The target was a DUF2845 domain-containing protein from Pseudomonadaceae.

Target sequence: MKKLIFIIFLLPIYVQASMRCGSGIISEGDTIFEVERKCGSPTSREVMNPIIDPNGRTPVNSVPVENWVYGDNNGMYYFLRFINGKLEKIESRRL

Starting nanobody, numbered sequentially: QVQLQESGGGLVQAGGSLRLSCAASERLESIFVMGWFRQAPGREREFLAQILLILNHPYYAESVKDRTTISRDNAKNTVYLEMNNLNADDTGIYFCAADKDFDFDPGYDFDYWGQGTQVTVSS

The predicted pose of the binder on its target:
């Protein structure tokens, strides 16, 4: 008798980080204005503009990037990256 | 591309201190995390410390946290490592590392590395 080997294929659990702010939830694709309106001002904010070369010109094909932090809430922090004004990535981490 | 240049290595007496510098080729405000590693001859690279720059939040390996400090100077685009009470086991090549991505596995996700600076602790 052949033993029946039951192979369980574990489907990847896709977990997308999200953030709830008051009565709103932010998601990827939201604009800077939508996130600030829903969540208020971030705890920390850094803006990375293209570096102007010595001749005073910006590099071709560069876009602004902003990194925002909300927190802490009992040690939980949310990190948001905006590329060209749109929320591209949300990550969370307890520190 | 972030370029990193370590300095401050060399010969140090046992019981002494080191202060290493890591100058970045761009503003620290554009870098998410910078950290320090070391490698002794014949051993694997060892995580020492990192700093989440947007929060000014340091993180230390347990083995060195009681004698180690990571700090920064935004005006110089530089992160520092200070380590006190050195002994021979602290001899090795010290590397600076950086990442612009906030994938949060400490010590594992650095995309940019310096060439390293030798620290030798003599008795």
């Amino acid at each position: 008798m052949k033993k029946l080997i039951f192979i369980i294929f574990l489907l990847p659990i896709y977990v997308q980080a999200s953030m709830r702010c008051g009565s709103g939830i932010i998601s990827e694709g939201d604009t800077i204005f939508e996130v600030e309106r829903k969540c208020g001002s971030p705890t920390s904010r850094e803006v990375m503009n293209p570096i102007i070369d010595p001749n005073g010109r910006t590099p071709v094909n560069s876009v602004p990037v902003e990194n925002w932090v909300y927190g802490d809430n009992n040690g939980m922090y949310y990190f948001l990256r905006f590329i060209n004004g749109k929320l591209e990535k949300i990550e969370s981490r307890r520190l | 591309q972030v370029q990193l240049q370590e300095s401050g290595g060399g010969l140090v007496q046992a019981g002494g201190s080191l202060r290493l510098s890591c100058a970045a080729s761009e503003r620290l405000e554009s870098i998410f995390v910078m950290g320090w590693f070391r490698q002794a001859p014949g051993r694997e690279r060892e995580f020492l410390a990192q700093i989440l720059l947007i929060l000014n939040h340091p993180y230390y390996a347990e083995s060195v946290k009681d004698r180690t400090t990571i700090s920064r100077d935004n005006a110089k685009n530089t992160v520092y490592l200070e380590m006190n009470n050195l002994n021979a086991d602290d001899t090795g090549i010290y590397f600076c590392a950086a990442d612009k991505d906030f994938d949060f596995d400490p010590g594992y996700d650095f995309d940019y590395w310096g060439q390293g600076t030798q620290v030798t602790v003599s008795s």

All structures and outcomes here came from computation and remain unverified by experiment.

## Variant 1

In p.Leu28Ile/p.Asp101Phe, the binder's Leu28 (CDR1) had made no lasting contact, while Asp101 (CDR3) had formed a salt bridge with target Lys89. The pair was computed to be unfavorable. No reliable pose emerged, perhaps because phenylalanine cannot supply that charge pairing.

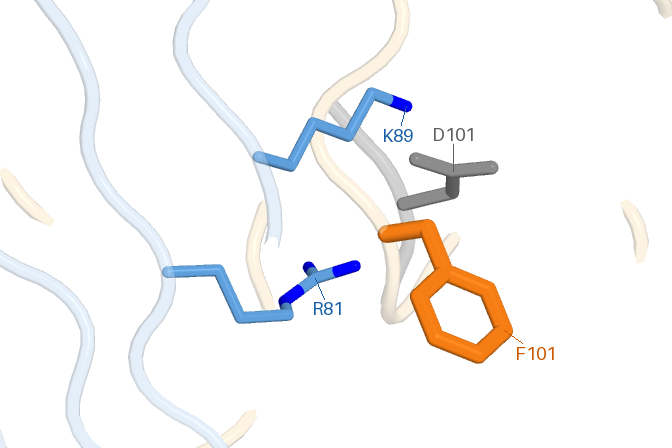
The p.Asp101Phe swap overlaid on the parent pose near target Arg81 and Lys89, with the old side chain gray, the new orange and target residues blue. Throughout, dashed lines are the polar contacts of just the one model drawn; only those that persist from model to model count as bonds in the text.

## Variant 2

Before p.Ile54Lys/p.Phe104Asn, Ile54 (CDR2) lay against target Glu46, Asn67 and Val69. Phe104 (CDR3) met target Phe79, Glu91 and Arg93, hydrogen-bonding to the last through its backbone. This variant was a poorer predicted binder. Its placement was uncertain, plausibly because both nonpolar side chains had become polar.

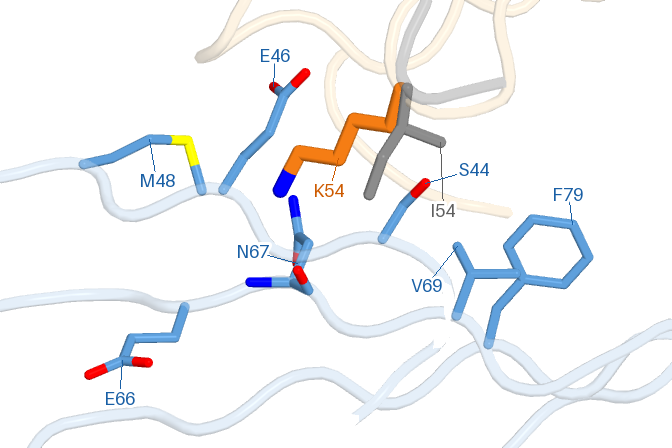
The p.Ile54Lys swap overlaid on the parent pose near target Glu46, Asn67 and Val69.

## Variant 3

The swaps p.Ile54Tyr/p.Phe102Met altered Ile54 again, along with Phe102 (CDR3), which nestled among target Phe79, Leu80, Arg81, Lys89 and Glu91. They were predicted to weaken binding, and the complex could not be modelled dependably. Added bulk at 54 or the missing ring at 102 could have been responsible.

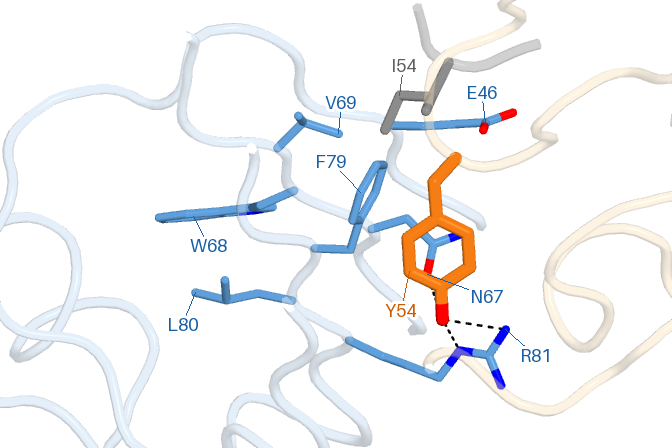
The p.Ile54Tyr swap near target Glu46, Asn67 and Val69.

## Variant 4

Alone, p.Phe102Val removed the ring lying between target Phe79, Arg81 and their neighbors. It was computed to be unfavorable, with no trustworthy pose. Valine, although hydrophobic, was probably too short to cover the same surface.

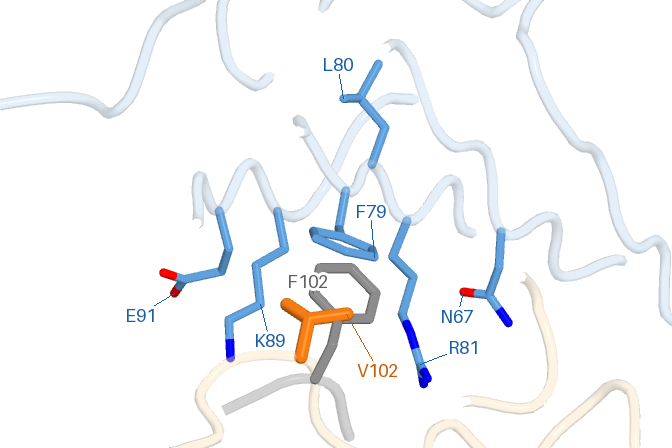
The p.Phe102Val swap near target Phe79, Arg81 and Lys89.

## Variant 5

In p.Glu29Ile/p.Phe102Val, the same ring was removed along with Glu29 (CDR1), which touched target Glu46. The result was a poorer predicted binder of uncertain orientation. Since valine at 102 had done this alone, little could be learned about Ile29.

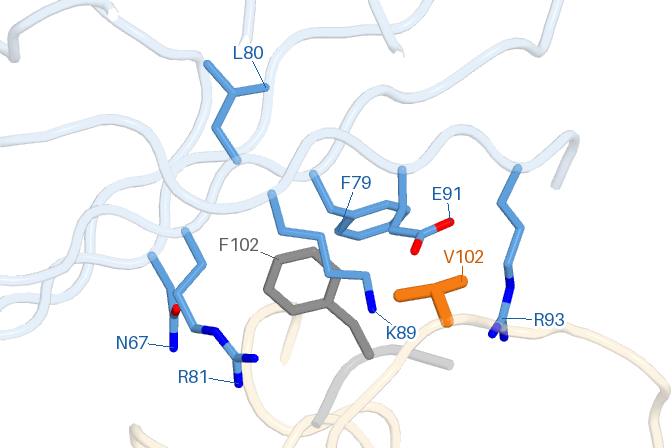
The p.Phe102Val swap near target Phe79, Glu91 and Arg93.

## Variant 6

With p.Phe102Lys, a flexible, charged chain replaced the ring beside target Phe79, Arg81 and Lys89. Binding was predicted to weaken, and no convincing pose was found. Lysine lacked the flat surface and may have been repelled by the positive neighbors.

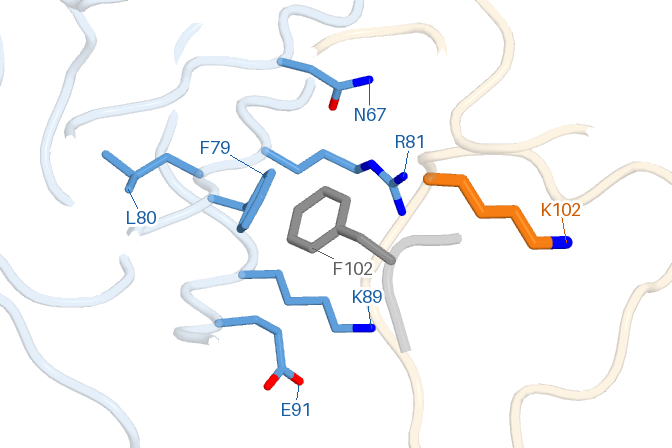
The p.Phe102Lys swap overlaid on the parent pose near target Phe79, Arg81 and Lys89.

## Variant 7

The swap p.Leu52Gly deleted a CDR2 side chain that rested on target Leu95. It was computed to be unfavorable and left the docking unresolved. Glycine may have both lost the hydrophobic contact and loosened the loop.

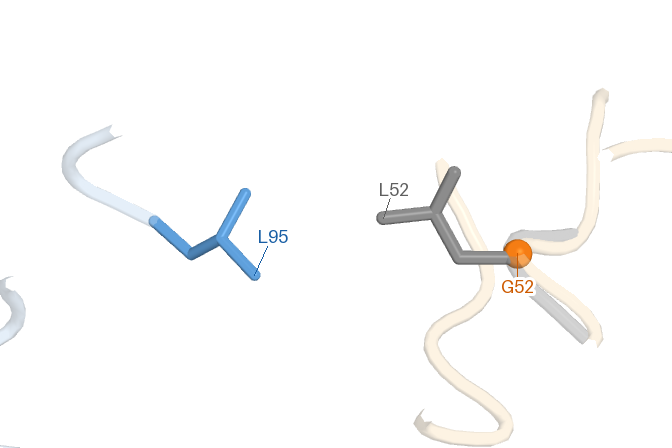
The p.Leu52Gly swap overlaid on the parent pose near target Leu95.

## Variant 8

Together, p.Phe102Val/p.Phe104Ala removed both CDR3 rings touching target Phe79 and Glu91. This made a poorer predicted binder, without a dependable pose. Lost packing was the likely cause, though alanine's share could not be separated from valine's.

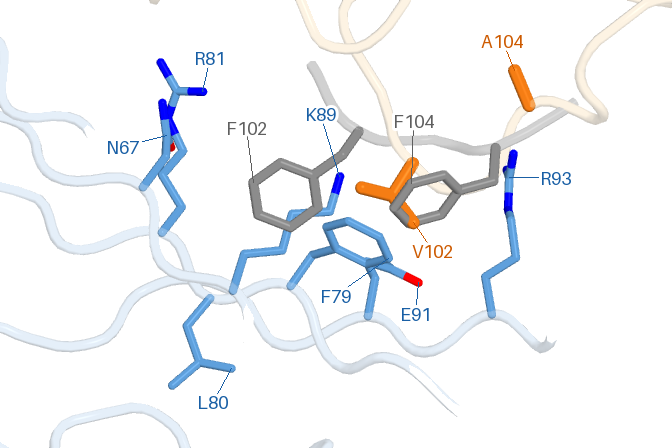
The p.Phe102Val/p.Phe104Ala swaps near target Phe79, Glu91 and Arg93.

## Variant 9

In p.Leu55Ile/p.Phe102Val, the Phe102 ring was replaced alongside Leu55 (CDR2), which sat against target Val69, Tyr77 and Phe79. The combination was predicted to weaken binding. Its position was unclear, and Val102 alone could account for that.

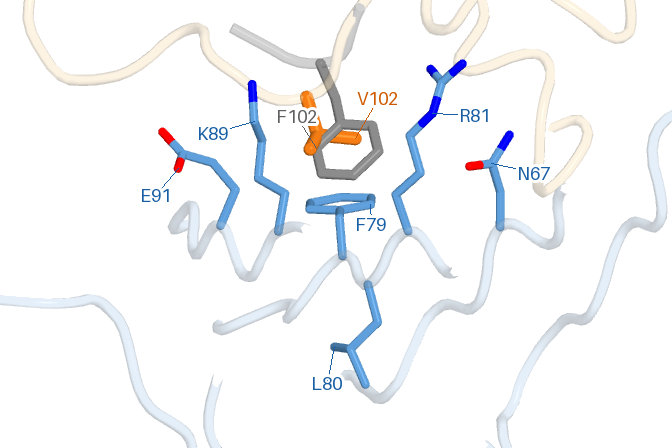
The p.Phe102Val swap near target Phe79, Leu80 and Arg81.

## Variant 10

The swaps p.Glu29Lys/p.Leu55Ile reversed the charge beside target Glu46 and reshaped the side chain against target Val69, Tyr77 and Phe79. This variant was a better predicted binder and became the parent sequence. Lys29 hydrogen-bonded to the backbone of target Val47, and Ile55 kept leucine's partners, although binder Leu52 eased away from target Leu95. Removing an acid next to another acid may have helped, but neither swap was tested alone.

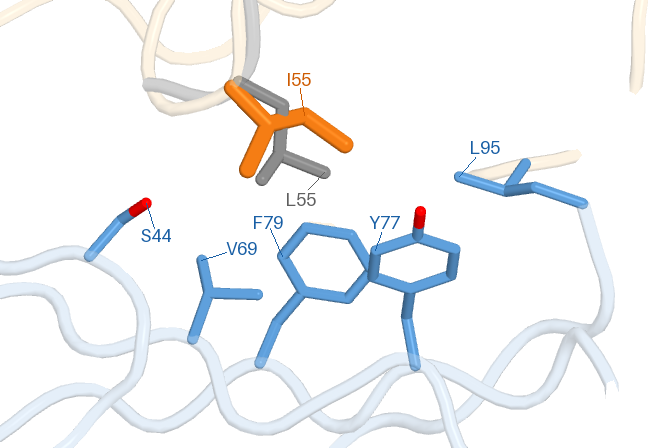
The p.Leu55Ile swap near target Val69, Tyr77 and Phe79.

## Variant 11

Before p.Phe32Trp/p.Ile54Val, Phe32 (CDR1) touched target Phe79, and Ile54 met target Glu46, Asn67, Val69 and Phe79. The pair was computed to be unfavorable. No reliable pose remained; enlarging one side chain while shortening the other may have spoiled the fit around Phe79.

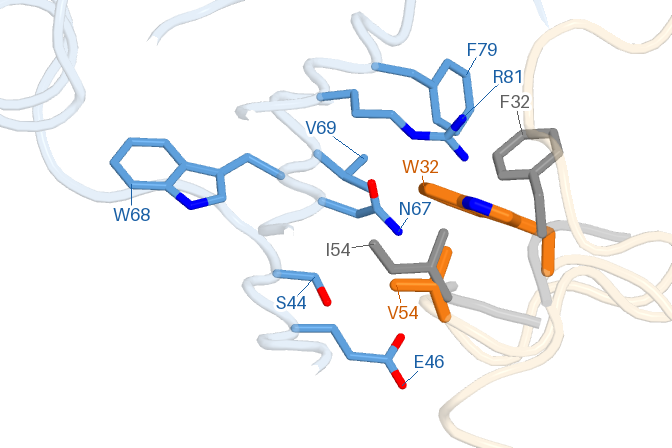
The p.Phe32Trp/p.Ile54Val swaps near target Asn67, Val69 and Phe79.

## Variant 12

The swap p.Phe104Glu put an acid in place of the ring against target Phe79, Glu91 and Arg93. It was predicted to weaken binding. Glu104 held no consistent contact, and binder Asp101 lost its salt bridge to target Lys89. Lost ring packing and repulsion from Glu91 probably outweighed any attraction to Arg93.

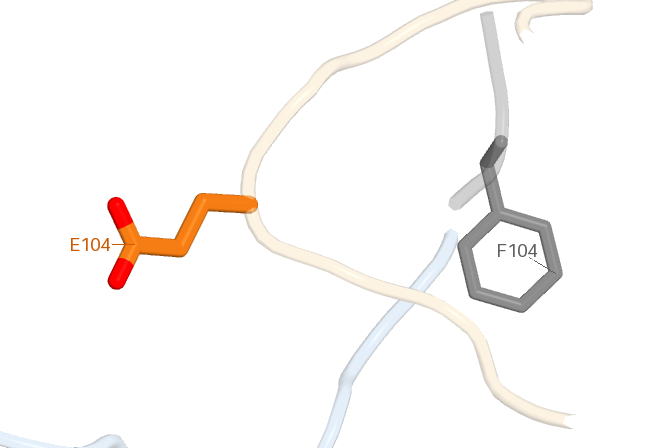
The p.Phe104Glu swap with the old binder overlaid on the new pose and no target residue close enough to draw.

## Variant 13

With p.Leu52Ile, an isomer replaced a leucine that now only grazed target Phe79 and Leu95. The swap was computed to be favorable and entered the parent sequence. Ile52 settled against both residues, suggesting that its branching fitted better.

Elsewhere, binder Lys29 reached target Met48, the Phe102 backbone hydrogen-bonded to target Arg93, and binder Asp103 paired with target Lys89. Binder Phe104, however, drew away from target Phe79 and Glu91.

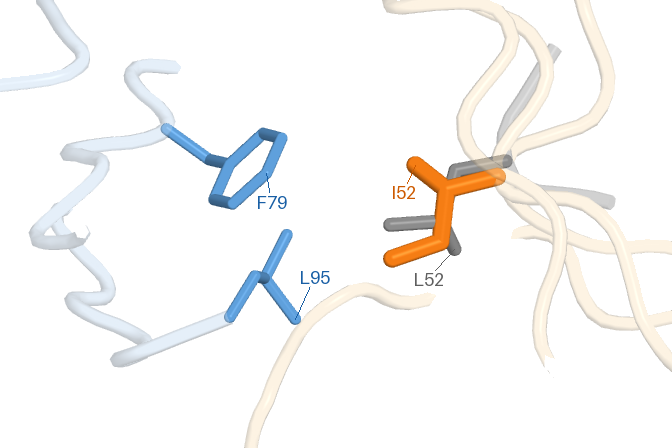
The p.Leu52Ile swap near target Phe79 and Leu95.

## Variant 14

Before p.Lys29Gln/p.His57Pro, Lys29 touched target Glu46 and Met48 and bonded to the Val47 backbone, while His57 (CDR2) leaned on target Leu95. The variant was a far poorer predicted binder, with no credible pose. The lost charge, a proline distorting CDR2, or both could explain this.

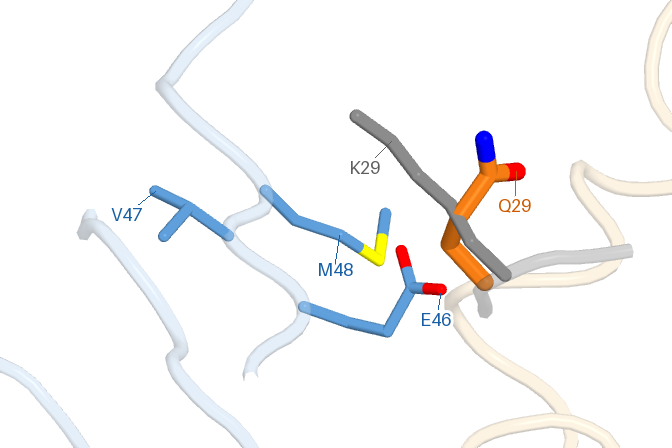
The p.Lys29Gln swap near target Glu46, Val47 and Met48.

## Variant 15

By itself, p.Phe32Trp enlarged the ring touching target Phe79. Binding was predicted to weaken. Trp32 kept that contact and reached target Asn67, and binder Phe104 regained Phe79. However, binder Ile52 left Phe79, Asp101 switched from target Lys89 to Arg81, and Phe102 lost its backbone bond to target Arg93. The larger ring seemed to displace its neighbors.

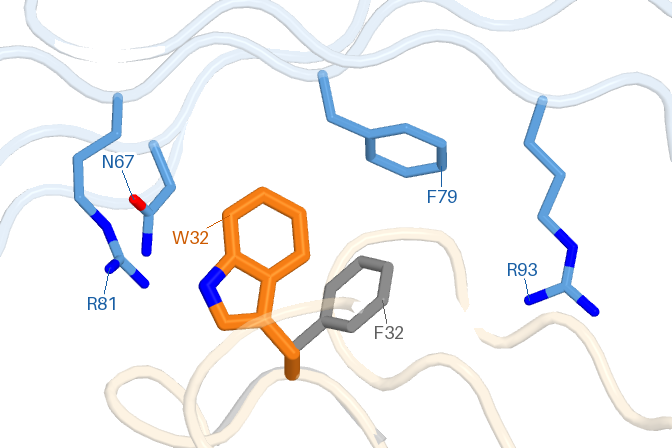
The p.Phe32Trp swap near target Asn67 and Phe79.

## Variant 16

The swaps p.Asp101Glu/p.Asp103Ser changed two CDR3 acids that both paired with target Lys89; Asp103 also pressed against the like-charged target Glu91. They were predicted to strengthen binding and were carried into the parent sequence.

Glu101 bridged target Arg81 and Lys89, while Ser103 made no persistent contact. Binder Phe104 returned to target Phe79 and Glu91, and Asp105 paired with target Arg93. The binder's Lys29, Ile52 and Phe102 lost their links to target Met48, Phe79 and Arg93, respectively. Longer reach at 101 and relieved repulsion at 103 were both plausible contributors.

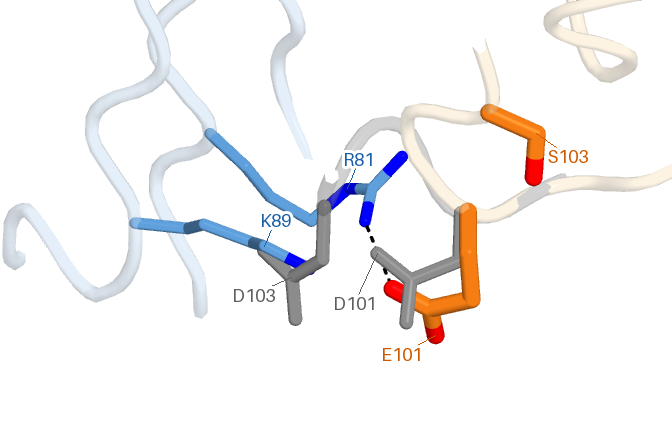
The p.Asp101Glu/p.Asp103Ser swaps near target Arg81 and Lys89, with the old binder overlaid on the new pose.

## Variant 17

Before p.Ser30Gly/p.Ile54Leu, Ser30 (CDR1) just brushed target Met48, and Ile54 lay against target Ser44, Glu46, Asn67 and Val69. The pair was computed to be unfavorable. The Gly30 backbone bonded to Glu46 and binder Lys29 regained Met48, but Leu54 lost Glu46 and binder Phe104 lost target Glu91. The lost packing may have outweighed the gains.

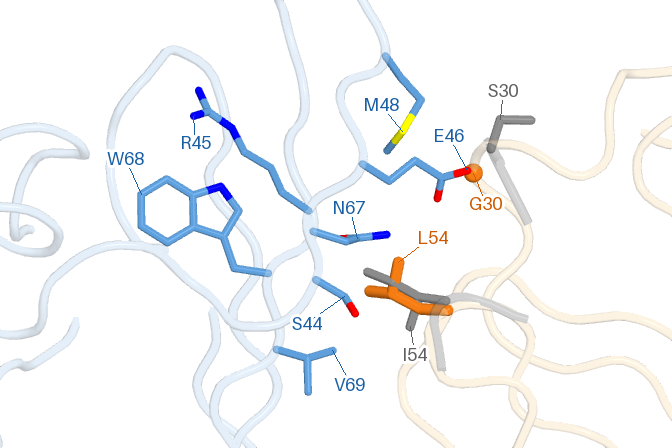
The p.Ser30Gly/p.Ile54Leu swaps near target Ser44, Glu46, Met48 and Val69.

## Variant 18

The swap p.Lys29Tyr replaced the lysine resting on target Glu46. It was predicted to weaken binding greatly. Tyr29 still touched Glu46, so the contacts did not explain the drop, though losing a positive charge beside that acid may have mattered.

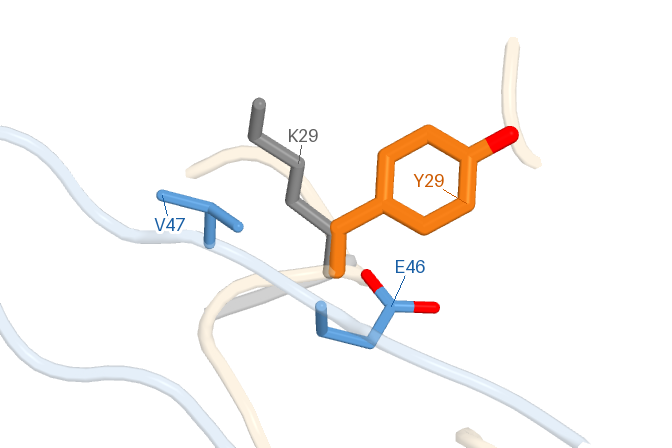
The p.Lys29Tyr swap near target Glu46 and Val47.

## The resulting design

The best design was variant 16, carrying p.Glu29Lys/p.Leu52Ile/p.Leu55Ile/p.Asp101Glu/p.Asp103Ser. It was a far better predicted binder than the starting nanobody, although confidence in its interface was only moderate.

Final sequence: QVQLQESGGGLVQAGGSLRLSCAASERLKSIFVMGWFRQAPGREREFLAQIILIINHPYYAESVKDRTTISRDNAKNTVYLEMNNLNADDTGIYFCAADKEFSFDPGYDFDYWGQGTQVTVSS

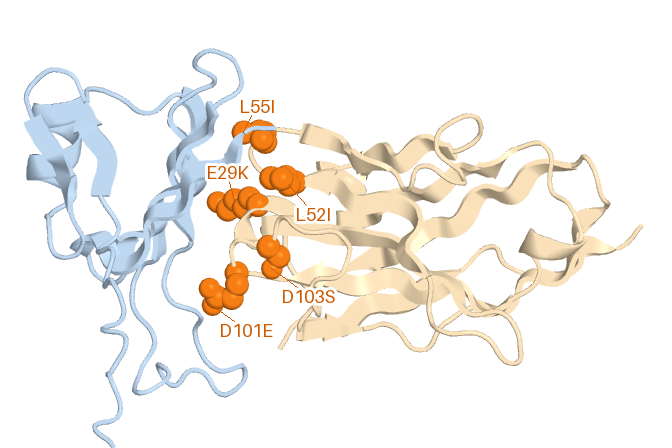
The final complex, with the target pale blue, the binder pale orange and side chains differing from the start as orange spheres.

## What the predictions favored

The predictions favored hydrophobic cover for the target's strand surface around Phe79: phenylalanine at binder positions 32, 102 and 104, and isoleucine at 54 and 55 over target Val69. Isoleucine was also preferred at 52, although its direct contacts did not persist. Binder His57 rested on target Leu95.

Around this core, they favored complementary charges: binder Lys29 by target Glu46, Glu101 between target Arg81 and Lys89, and Asp105 by target Arg93, with a neutral residue at 103. The binder's Lys100 added a backbone hydrogen bond to target Arg81.

The clearest things to avoid were valine or lysine at 102, an acid at 104, glycine at 52, tryptophan at 32 and especially tyrosine at 29. Every replacement of Ile54, and proline at 57, also appeared in poorer predicted binders, but always alongside another swap.